# Binding the C-terminal strand of an oxidized purine nucleoside triphosphate hydrolase

The surface covered by the binder centered on the target's C-terminal β-strand, flanked by a hydrophobic patch and by charged side chains on a neighboring strand. The target was an oxidized purine nucleoside triphosphate hydrolase from candidate phyla bacteria. All structures and binding effects described here were computed, and none was measured.

Target sequence: MRQDTLVFLLKPETEEILLAMKKRGFGEGKFNGVGGKVAPGEAIEAGAVREAHEEIGVEIEPMNLEKVAELQFSFQGKPDWSIHCHTFICRTWKGLPRESDEMAPQWFPISGIPYERMWIDDKYWLPLVLEGWKLDARFHFNPDGSEILSKSIVRIE

Starting minibinder, 67 residues: RSWVLPSIKPNGDKIRVIARNLKTGKEITVIVTKDIVIPVKPKDVSLIDDELRDQLAEAADRILNGQ

The two are predicted to dock like this:
């Protein structure tokens, strides 16, 4: 199963979350946290740090990553596309988020997260982790990810 | 099947479920609200396997969507 990372930067003083718009490719035009595939032999947290730096130019110490969810994604008729996504919140980093060729970062108030411009699953789990829950969740999608066929969310903390 | 659900008690938009594992004899209690499963004892999370997740989702759909 493919291992992915996902990191949401939070500003504690203003209650804002950083989302990045994917500028091209699969998911173009959608907002998400920053992240991507974990490389062969790479530790999960190291992959999260690397992707955040590549996509928006911030430097994160692995100790500042707070694991908040384990997400498993599967797609009807595509068993090879299954993804285990390791999801983190980060409140401490160095540098200012900046646009890259792949991602355009933007700050949103937590109360104004644009769920309609995100993947369809985010509205079911992101509010919970932002309230302080930790989750083990599973989403089964139709082949192109536009519809949730089934879901299972378990609170683990 | 390894799990049975001997008690399912609706309460508003939630159900309270007692689940028993027939192979281990272990029994857990969960609250299910919409699509979210909340074990009453947090340590019971490790016992909630895919079969139990499916049974809980099916039970919640039948009872809460029938309202």
């Amino acid at each position: 199963m493919r291992q992915d990372t996902l990191v949401f930067l939070l500003k504690p003083e203003t209650e804002e979350i950083l989302l990045a718009m994917k500028k091209r490719g699969f998911g173009e035009g959608k907002f998400n946290g920053v992240g991507g595939k974990v490389a062969p032999g790479e530790a999960i947290e190291a992959g999260a740090v690397r992707e955040a730096h590549e996509e928006i130019g911030v430097e994160i110490e692995p100790m500042n990553l707070e694991k908040v969810a384990e997400l498993q994604f599967s797609f009807q008729g595509k068993p090879d596309w299954s993804i285990h996504c390791h999801t983190f919140i980060c409140r401490t980093w160095k540098g200012l988020p900046r646009e890259s060729d792949e991602m355009a970062p933007q700050w949103f108030p937590i109360s104004g997260i644009p769920y309609e411009r995100m993947w369809i699953d985010d509205k079911y789990w992101l509010p919970l982790v932002l309230e302080g829950w930790k989750l083990d969740a599973r989403f089964h999608f139709n082949p192109d990810g536009s519809e949730i066929l089934s879901k299972s969310i378990v609170r683990i903390e | 099947r390894s799990w049975v659900l001997p008690s399912i008690k609706p309460n508003g938009d939630k159900i309270r479920v007692i689940a028993r594992n027939l192979k281990t004899g272990k029994e857990i209690t969960v609250i299910v609200t919409k699509d979210i499963v909340i074990p009453v004892k947090p340590k019971d999370v490790s016992l909630i396997d895919d079969e139990l997740r499916d049974q809980l989702a099916e039970a919640a759909d039948r009872i809460l969507n029938g309202q």

The binder's fourth strand paired with the target strand spanning Lys151 to Ile156, while its helix faced the target's Asp136 and Arg138. Each candidate was compared with the reference, the best design up to that point. Substitutions always denote binder residues.

## The paired strand and the helix

The first candidate was V37D+R53S. Binder Val37 had made backbone hydrogen bonds with target Ile153 and Arg155 and packed against Val154. Binder Arg53 had formed a salt bridge with target Asp136, hydrogen-bonded to Asp136 and Ser152, and lain against Arg138, Ser152 and Val154. With these substitutions, the target was predicted to find the binder a much looser partner. No reliable complex emerged, perhaps because aspartate suits strands poorly and serine lacks arginine's reach and charge.

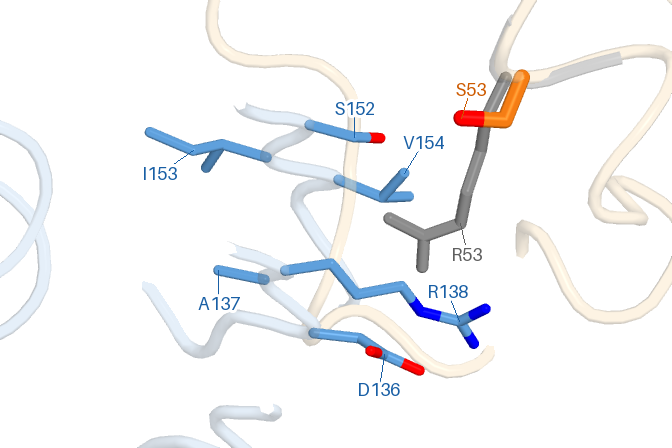
R53S overlaid on the reference pose near Asp136, Arg138 and Ser152, with the old side chain gray, the new one orange and target residues blue. Dashes in these pictures mark polar contacts in a single prediction; some don't hold up in repeat predictions, and the text doesn't count them.

V37T+I38R+R53M altered the same positions along with binder Ile38, which had rested on target Trp133 and Arg155. In the modelled complex, this was a strongly affinity-reducing change, and the binder's placement was uncertain. Arginine at 38 may have been repelled by Arg155, while methionine could not form the salt bridge.

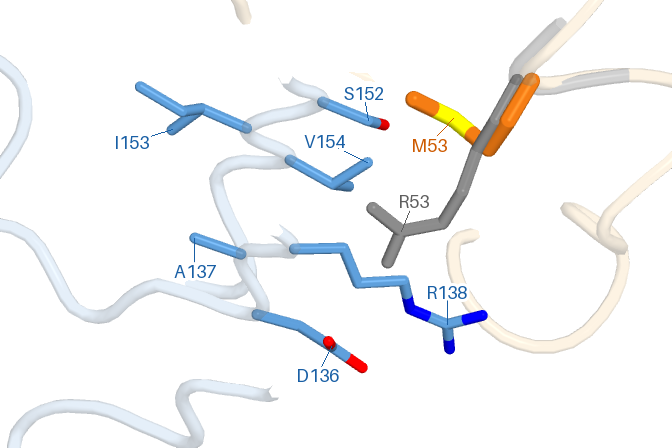
R53M overlaid on the reference pose near target Asp136, Arg138 and Val154.

D50S replaced a helix aspartate that had formed a salt bridge with target Arg138. It was expected to leave binding about as it was. Ser50 hydrogen-bonded to the same arginine, suggesting that a neutral polar group sufficed. The starting design remained the reference.

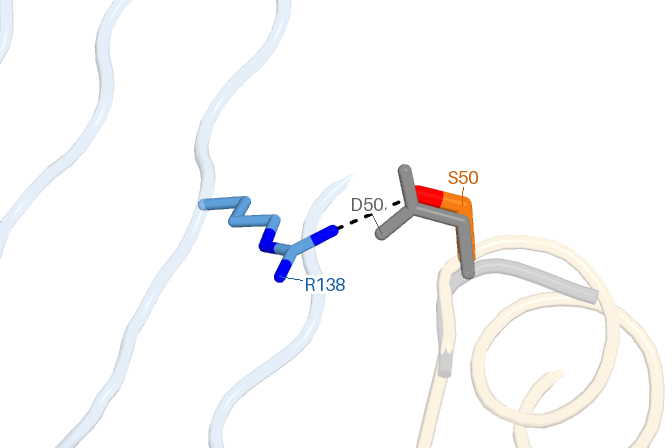
D50S beside target Arg138.

Next came I36G+P39I+D44S. Binder Ile36 had packed against target Leu128, Trp133 and Ile153, Pro39 had grazed Val154 and Arg155, and Asp44 had made no lasting contact. The predicted verdict was strongly favorable, and this candidate became the reference.

Gly36 only brushed target Ile153, Ile39 packed against Arg155 and Glu157, and Ser44 remained free. The binder also shifted, with Ile38 taking over Val37's backbone bonding and its contact with target Val154, while Val37 now packed on Ile153. The strand had apparently slipped by one residue. Removing proline, which lacks a backbone NH, may have allowed this, although the joint substitution could not establish the cause.

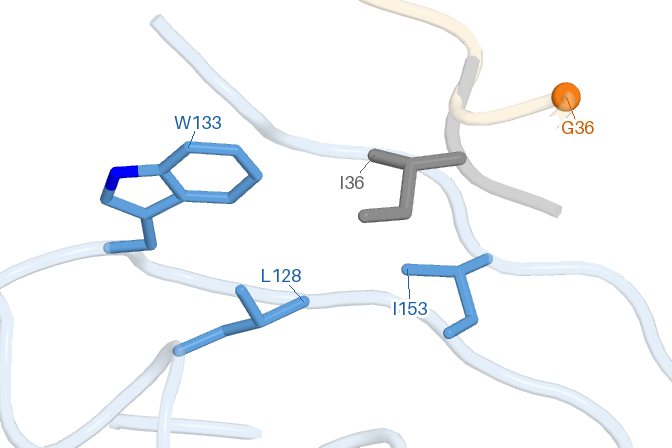
I36G beside target Leu128, Trp133 and Ile153.

V37I+K41L changed the valine resting on target Ile153 and a lysine that skimmed Glu157. The variant lost a great deal of predicted affinity. Ile37 reached Trp133 as well as Ile153, but Leu41 made no steady contact, and binder residues 39, 40 and 42 lost contacts with target Ile156 or Glu157. Added packing in one place apparently did not offset loosening farther along.

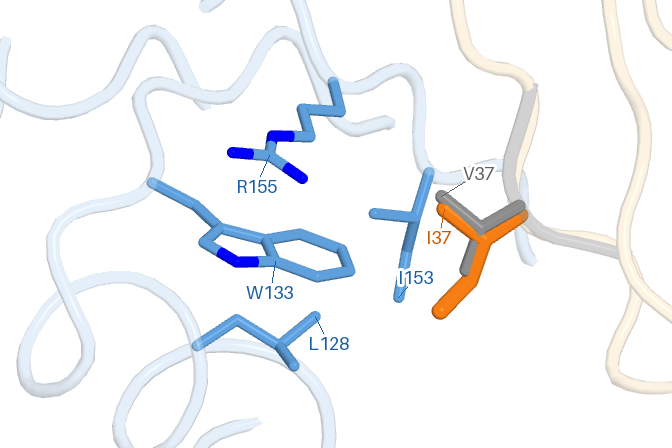
V37I among target Leu128, Trp133, Ile153 and Arg155.

G36A+I38M+R53D involved the glycine near target Ile153, the isoleucine now backbone-bonded to Ile153 and Arg155, and the arginine paired with Asp136. The target was predicted to hold this binder far more loosely, and no dependable pose was found. Placing a negative charge opposite Asp136 was one plausible cause.

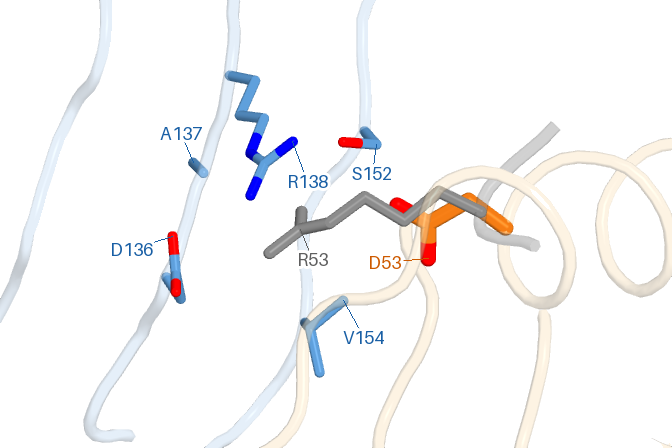
R53D near target Asp136, Arg138 and Ser152.

I38E+D50Q replaced the side chain covering target Val154 and the salt-bridge partner of Arg138. The pair was sharply affinity-reducing in the prediction and left the pose unresolved. Since position 50 had earlier tolerated losing its charge, glutamate against the nonpolar Val154 was the likelier problem.

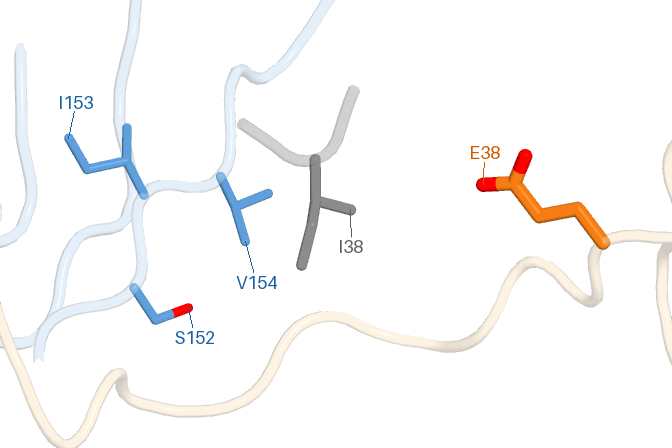
I38E overlaid on the reference pose near target Ser152, Ile153 and Val154.

I39V+R53I shortened the residue lying on target Arg155 and Glu157 and exchanged the arginine that bonded to Asp136 and Ser152. It was expected to weaken binding greatly. No convincing complex formed, possibly because an isoleucine side chain could supply none of Arg53's polar bonds.

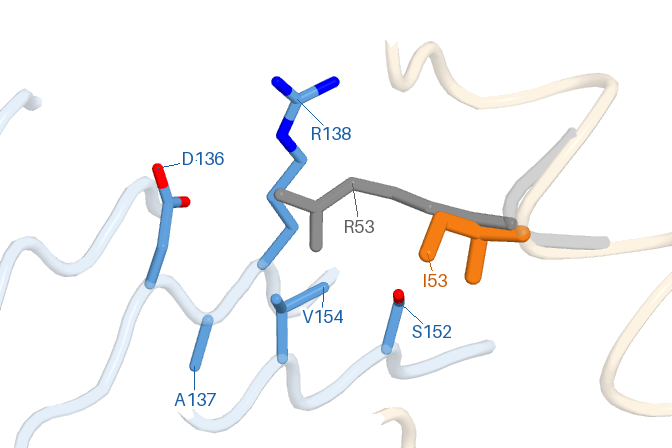
R53I overlaid on the reference pose near target Asp136, Arg138 and Ser152.

## Around the target's Arg155, Ile156 and Glu157

V40G removed the side chain of a residue whose backbone hydrogen-bonded to target Arg155 and Glu157. The computed verdict was strongly unfavorable, with no trustworthy pose. Glycine can make the same backbone bonds, so the loss probably reflected greater flexibility where β-branched valine had favored an extended strand.

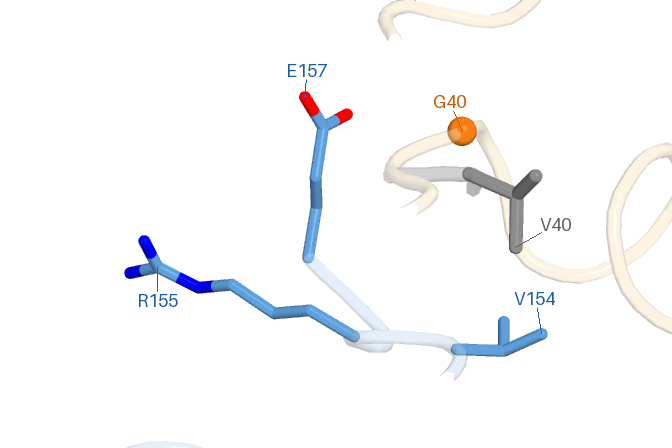
V40G overlaid on the reference pose near target Val154, Arg155 and Glu157.

I39P restored the original proline in place of the isoleucine contacting target Arg155 and Glu157. Predicted affinity fell steeply. Pro39 packed on Val154 and Arg155, and the binder shifted so that Val37 reclaimed the Ile153 backbone bond and Val154 contact from Ile38. This single substitution supported the inference that position 39 helped set the strand's register, its alignment with the target strand.

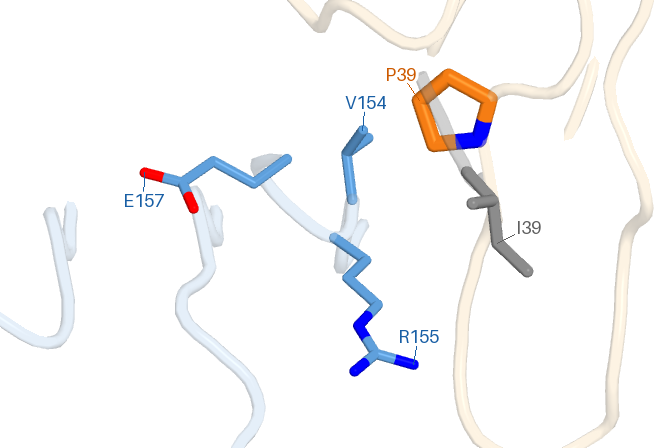
I39P beside target Val154, Arg155 and Glu157.

I39Y put an aromatic ring at the same site beside target Arg155 and Glu157. The modelled binder became a much looser partner and had no well-defined position. Tyrosine generally suits strands, so its shape or bulk may have been at fault.

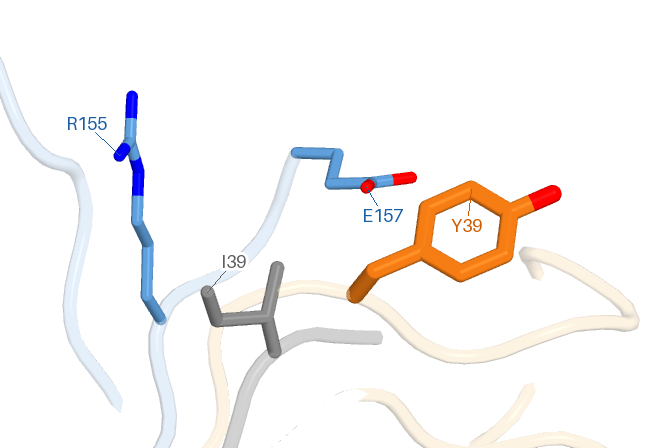
I39Y overlaid on the reference pose near target Arg155 and Glu157.

I39R+R53Q changed that isoleucine together with the arginine paired to target Asp136. The combination was predicted to be strongly affinity-reducing and yielded no credible pose. Arg39 might have attracted Glu157 but would also have neighbored Arg155, and glutamine could not preserve the salt bridge.

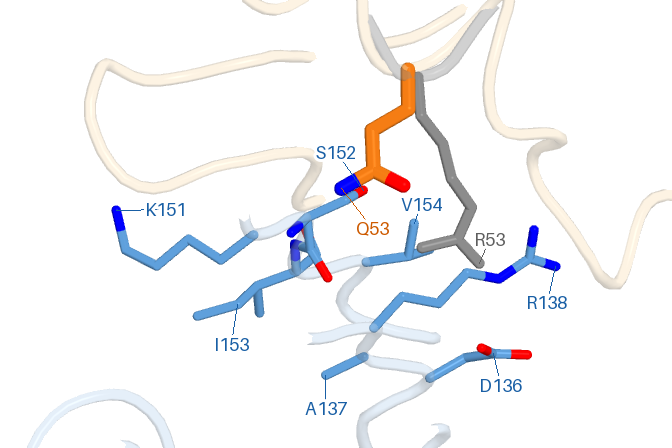
R53Q overlaid on the reference pose near target Asp136, Arg138 and Ser152.

P10V+T33D+I39P combined substitutions at two positions lacking steady target contact with replacement of the isoleucine on Arg155 and Glu157. It was expected to weaken binding severely, and the complex was poorly defined. Proline at 39 had already been enough for a large loss, leaving the other contributions unknown.

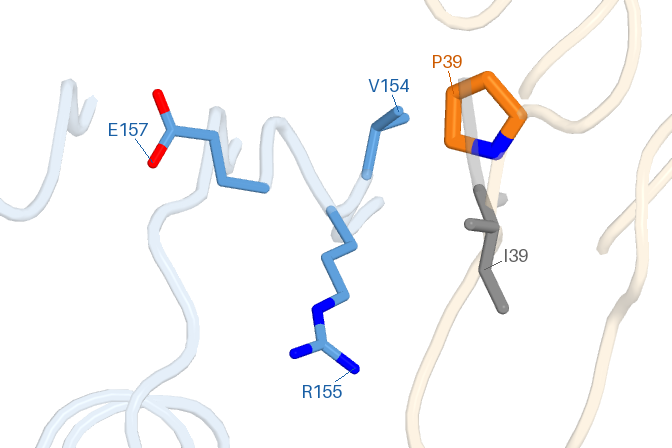
I39P near target Val154, Arg155 and Glu157.

P42E replaced a proline that rested on target Ile156 at the end of the binder's strand. The predicted verdict was favorable, and the candidate became the reference. Glu42 kept that contact, while binder Arg53 regained a hydrogen bond to the backbone of target Ser152. The local contacts did not explain the gain, though releasing proline's constraint may have let the binder settle.

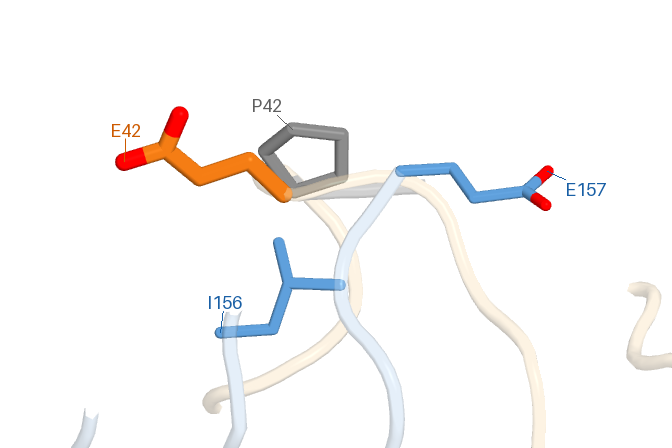
P42E beside target Ile156 and Glu157.

## The flanking loops and the strand near Ile153

V45S+R53Q changed a loop valine packed against target Asp136 and Ile156, together with the arginine bonded to Asp136 and Ser152. The variant lost much of its predicted affinity. Ser45 only grazed Ile156, and Gln53 retained just a hydrogen bond to Ser152. Lost packing and the missing salt bridge could both have contributed.

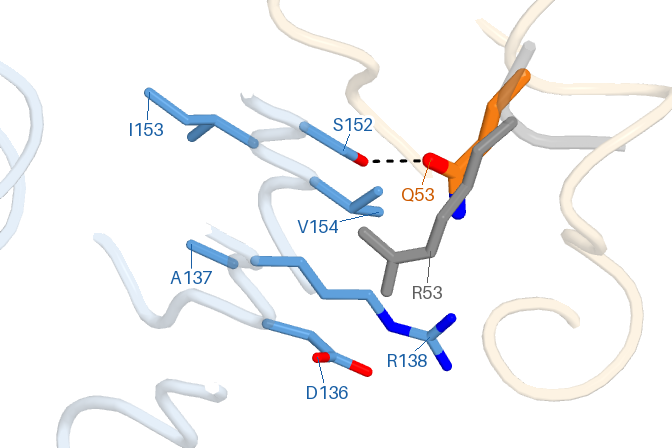
R53Q near target Asp136, Arg138, Ser152 and Val154.

G36H added a side chain where glycine had lightly touched target Ile153. The target was predicted to find this binder a looser partner. His36 still only brushed Ile153, while binder Ile48 replaced Arg53 against target Val154. In this pose, histidine apparently added bulk without finding a useful partner.

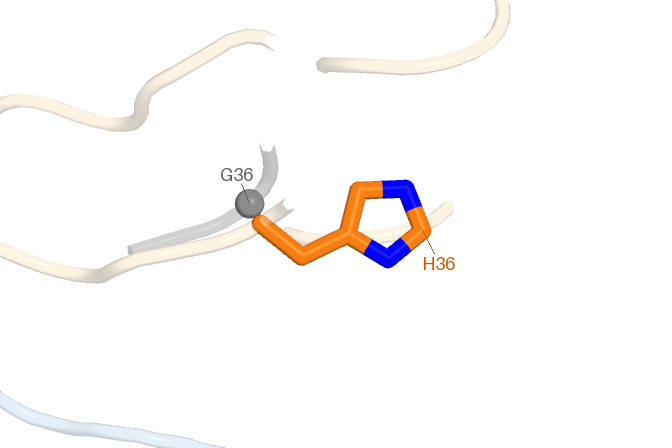
G36H, with no target residue close enough to be drawn.

V37Y+I38E+I39D replaced consecutive residues that had packed on target Ile153, Val154 and Glu157, respectively. In the model it was a heavily affinity-reducing change, with no clear binding arrangement. Every substitution removed a β-branched side chain, and the acids probably suited neither Val154 nor Glu157.

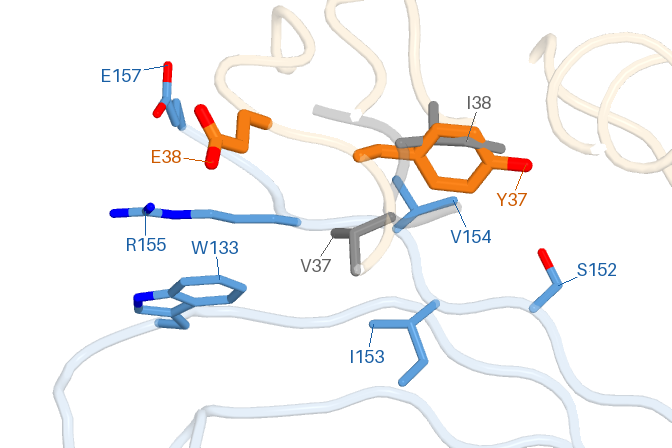
I38E and V37Y overlaid on the reference pose near target Trp133, Ile153 and Val154.

G36H+K43G changed the glycine near target Ile153 and a loop lysine with no persistent target contact. It was expected to improve binding and became the reference.

The binder shifted, and His36 packed on target Lys151 and hydrogen-bonded to the backbones of Lys151 and Ile153. Binder Asp35, Val37 and Ile39 gained contacts with target Tyr124, Leu128 and Trp133, respectively. Meanwhile, Ile39 left Glu157 and Val40 lost its backbone bonds to the target. Because G36H alone had been unfavorable, Gly43 probably enabled the new fit, perhaps through loop flexibility, although K43G was never examined alone.

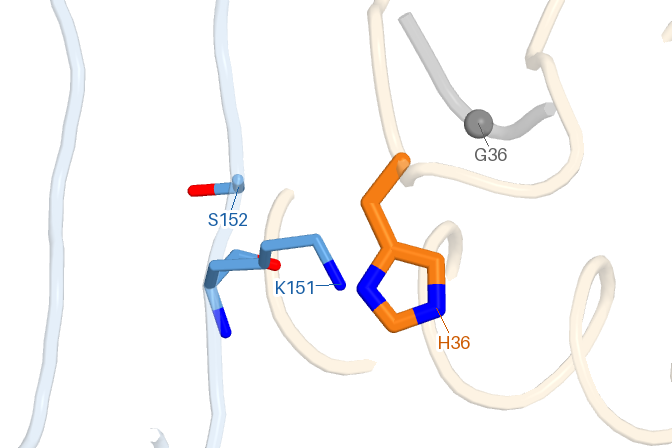
G36H beside target Lys151 and Ser152.

V37W+D50W+R53K replaced the valine on target Leu128 and Ile153 and the salt-bridge partners of Arg138 and Asp136. The computed verdict was strongly unfavorable, and no reliable pose remained. The tryptophans may have crowded the interface, while lysine kept the charge but lacked arginine's broad hydrogen-bonding group.

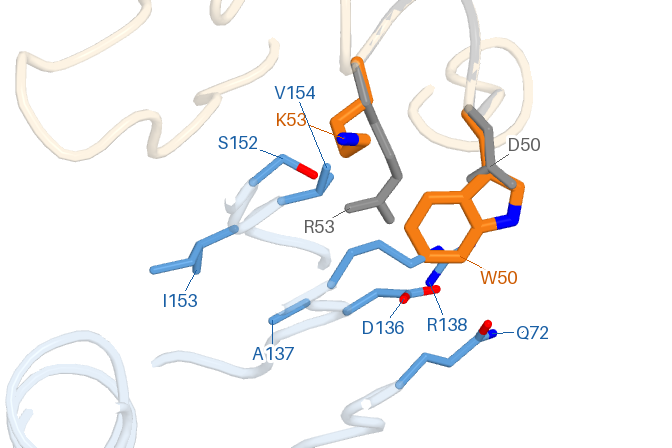
R53K and D50W overlaid on the reference pose near target Asp136, Arg138 and Ser152.

## What the target's surface favored

The best design was the G36H+K43G candidate, which differed from the start by I36H+P39I+P42E+K43G+D44S. Its modelled interface was well defined, and its predicted binding was far better than that of the starting design.

Final sequence: RSWVLPSIKPNGDKIRVIARNLKTGKEITVIVTKDHVIIVKEGSVSLIDDELRDQLAEAADRILNGQ

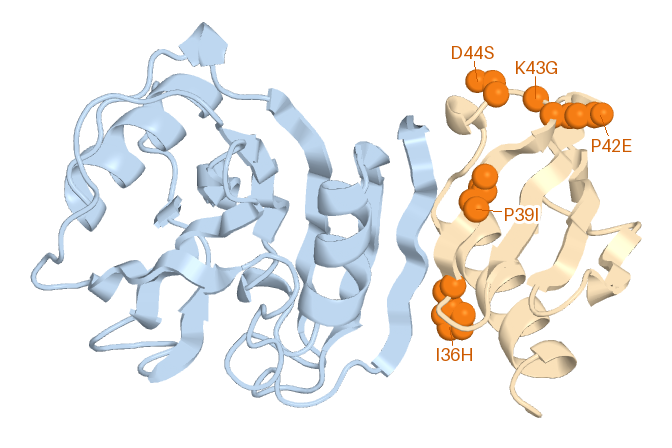
The final complex, with the target pale blue, the binder pale orange and side chains that differ from the start as orange spheres.

The predictions favored a binder strand paired through the backbones of residues 36 and 38 with target Ile153 and Arg155. Compact, β-branched hydrophobic residues carried its central packing, with Val37 on target Leu128 and Ile153, Ile38 on Val154, and Ile39 on Trp133. Histidine at 36 was favored only alongside glycine at 43, and glutamate was preferred to proline at 42.

On the helix, the predictions favored keeping Arg53 against target Asp136 and Ser152, despite the like charge of nearby Arg138. Every candidate lacking it fared far worse, though each also carried other substitutions. Position 50 accepted either aspartate or serine as a polar partner for Arg138.

The clearest choices to avoid were proline or tyrosine at 39 and glycine at 40, each judged before the final shift in pose. Charged or bulky residues at 37 to 39 were also disfavored, although that evidence came mostly from combined substitutions.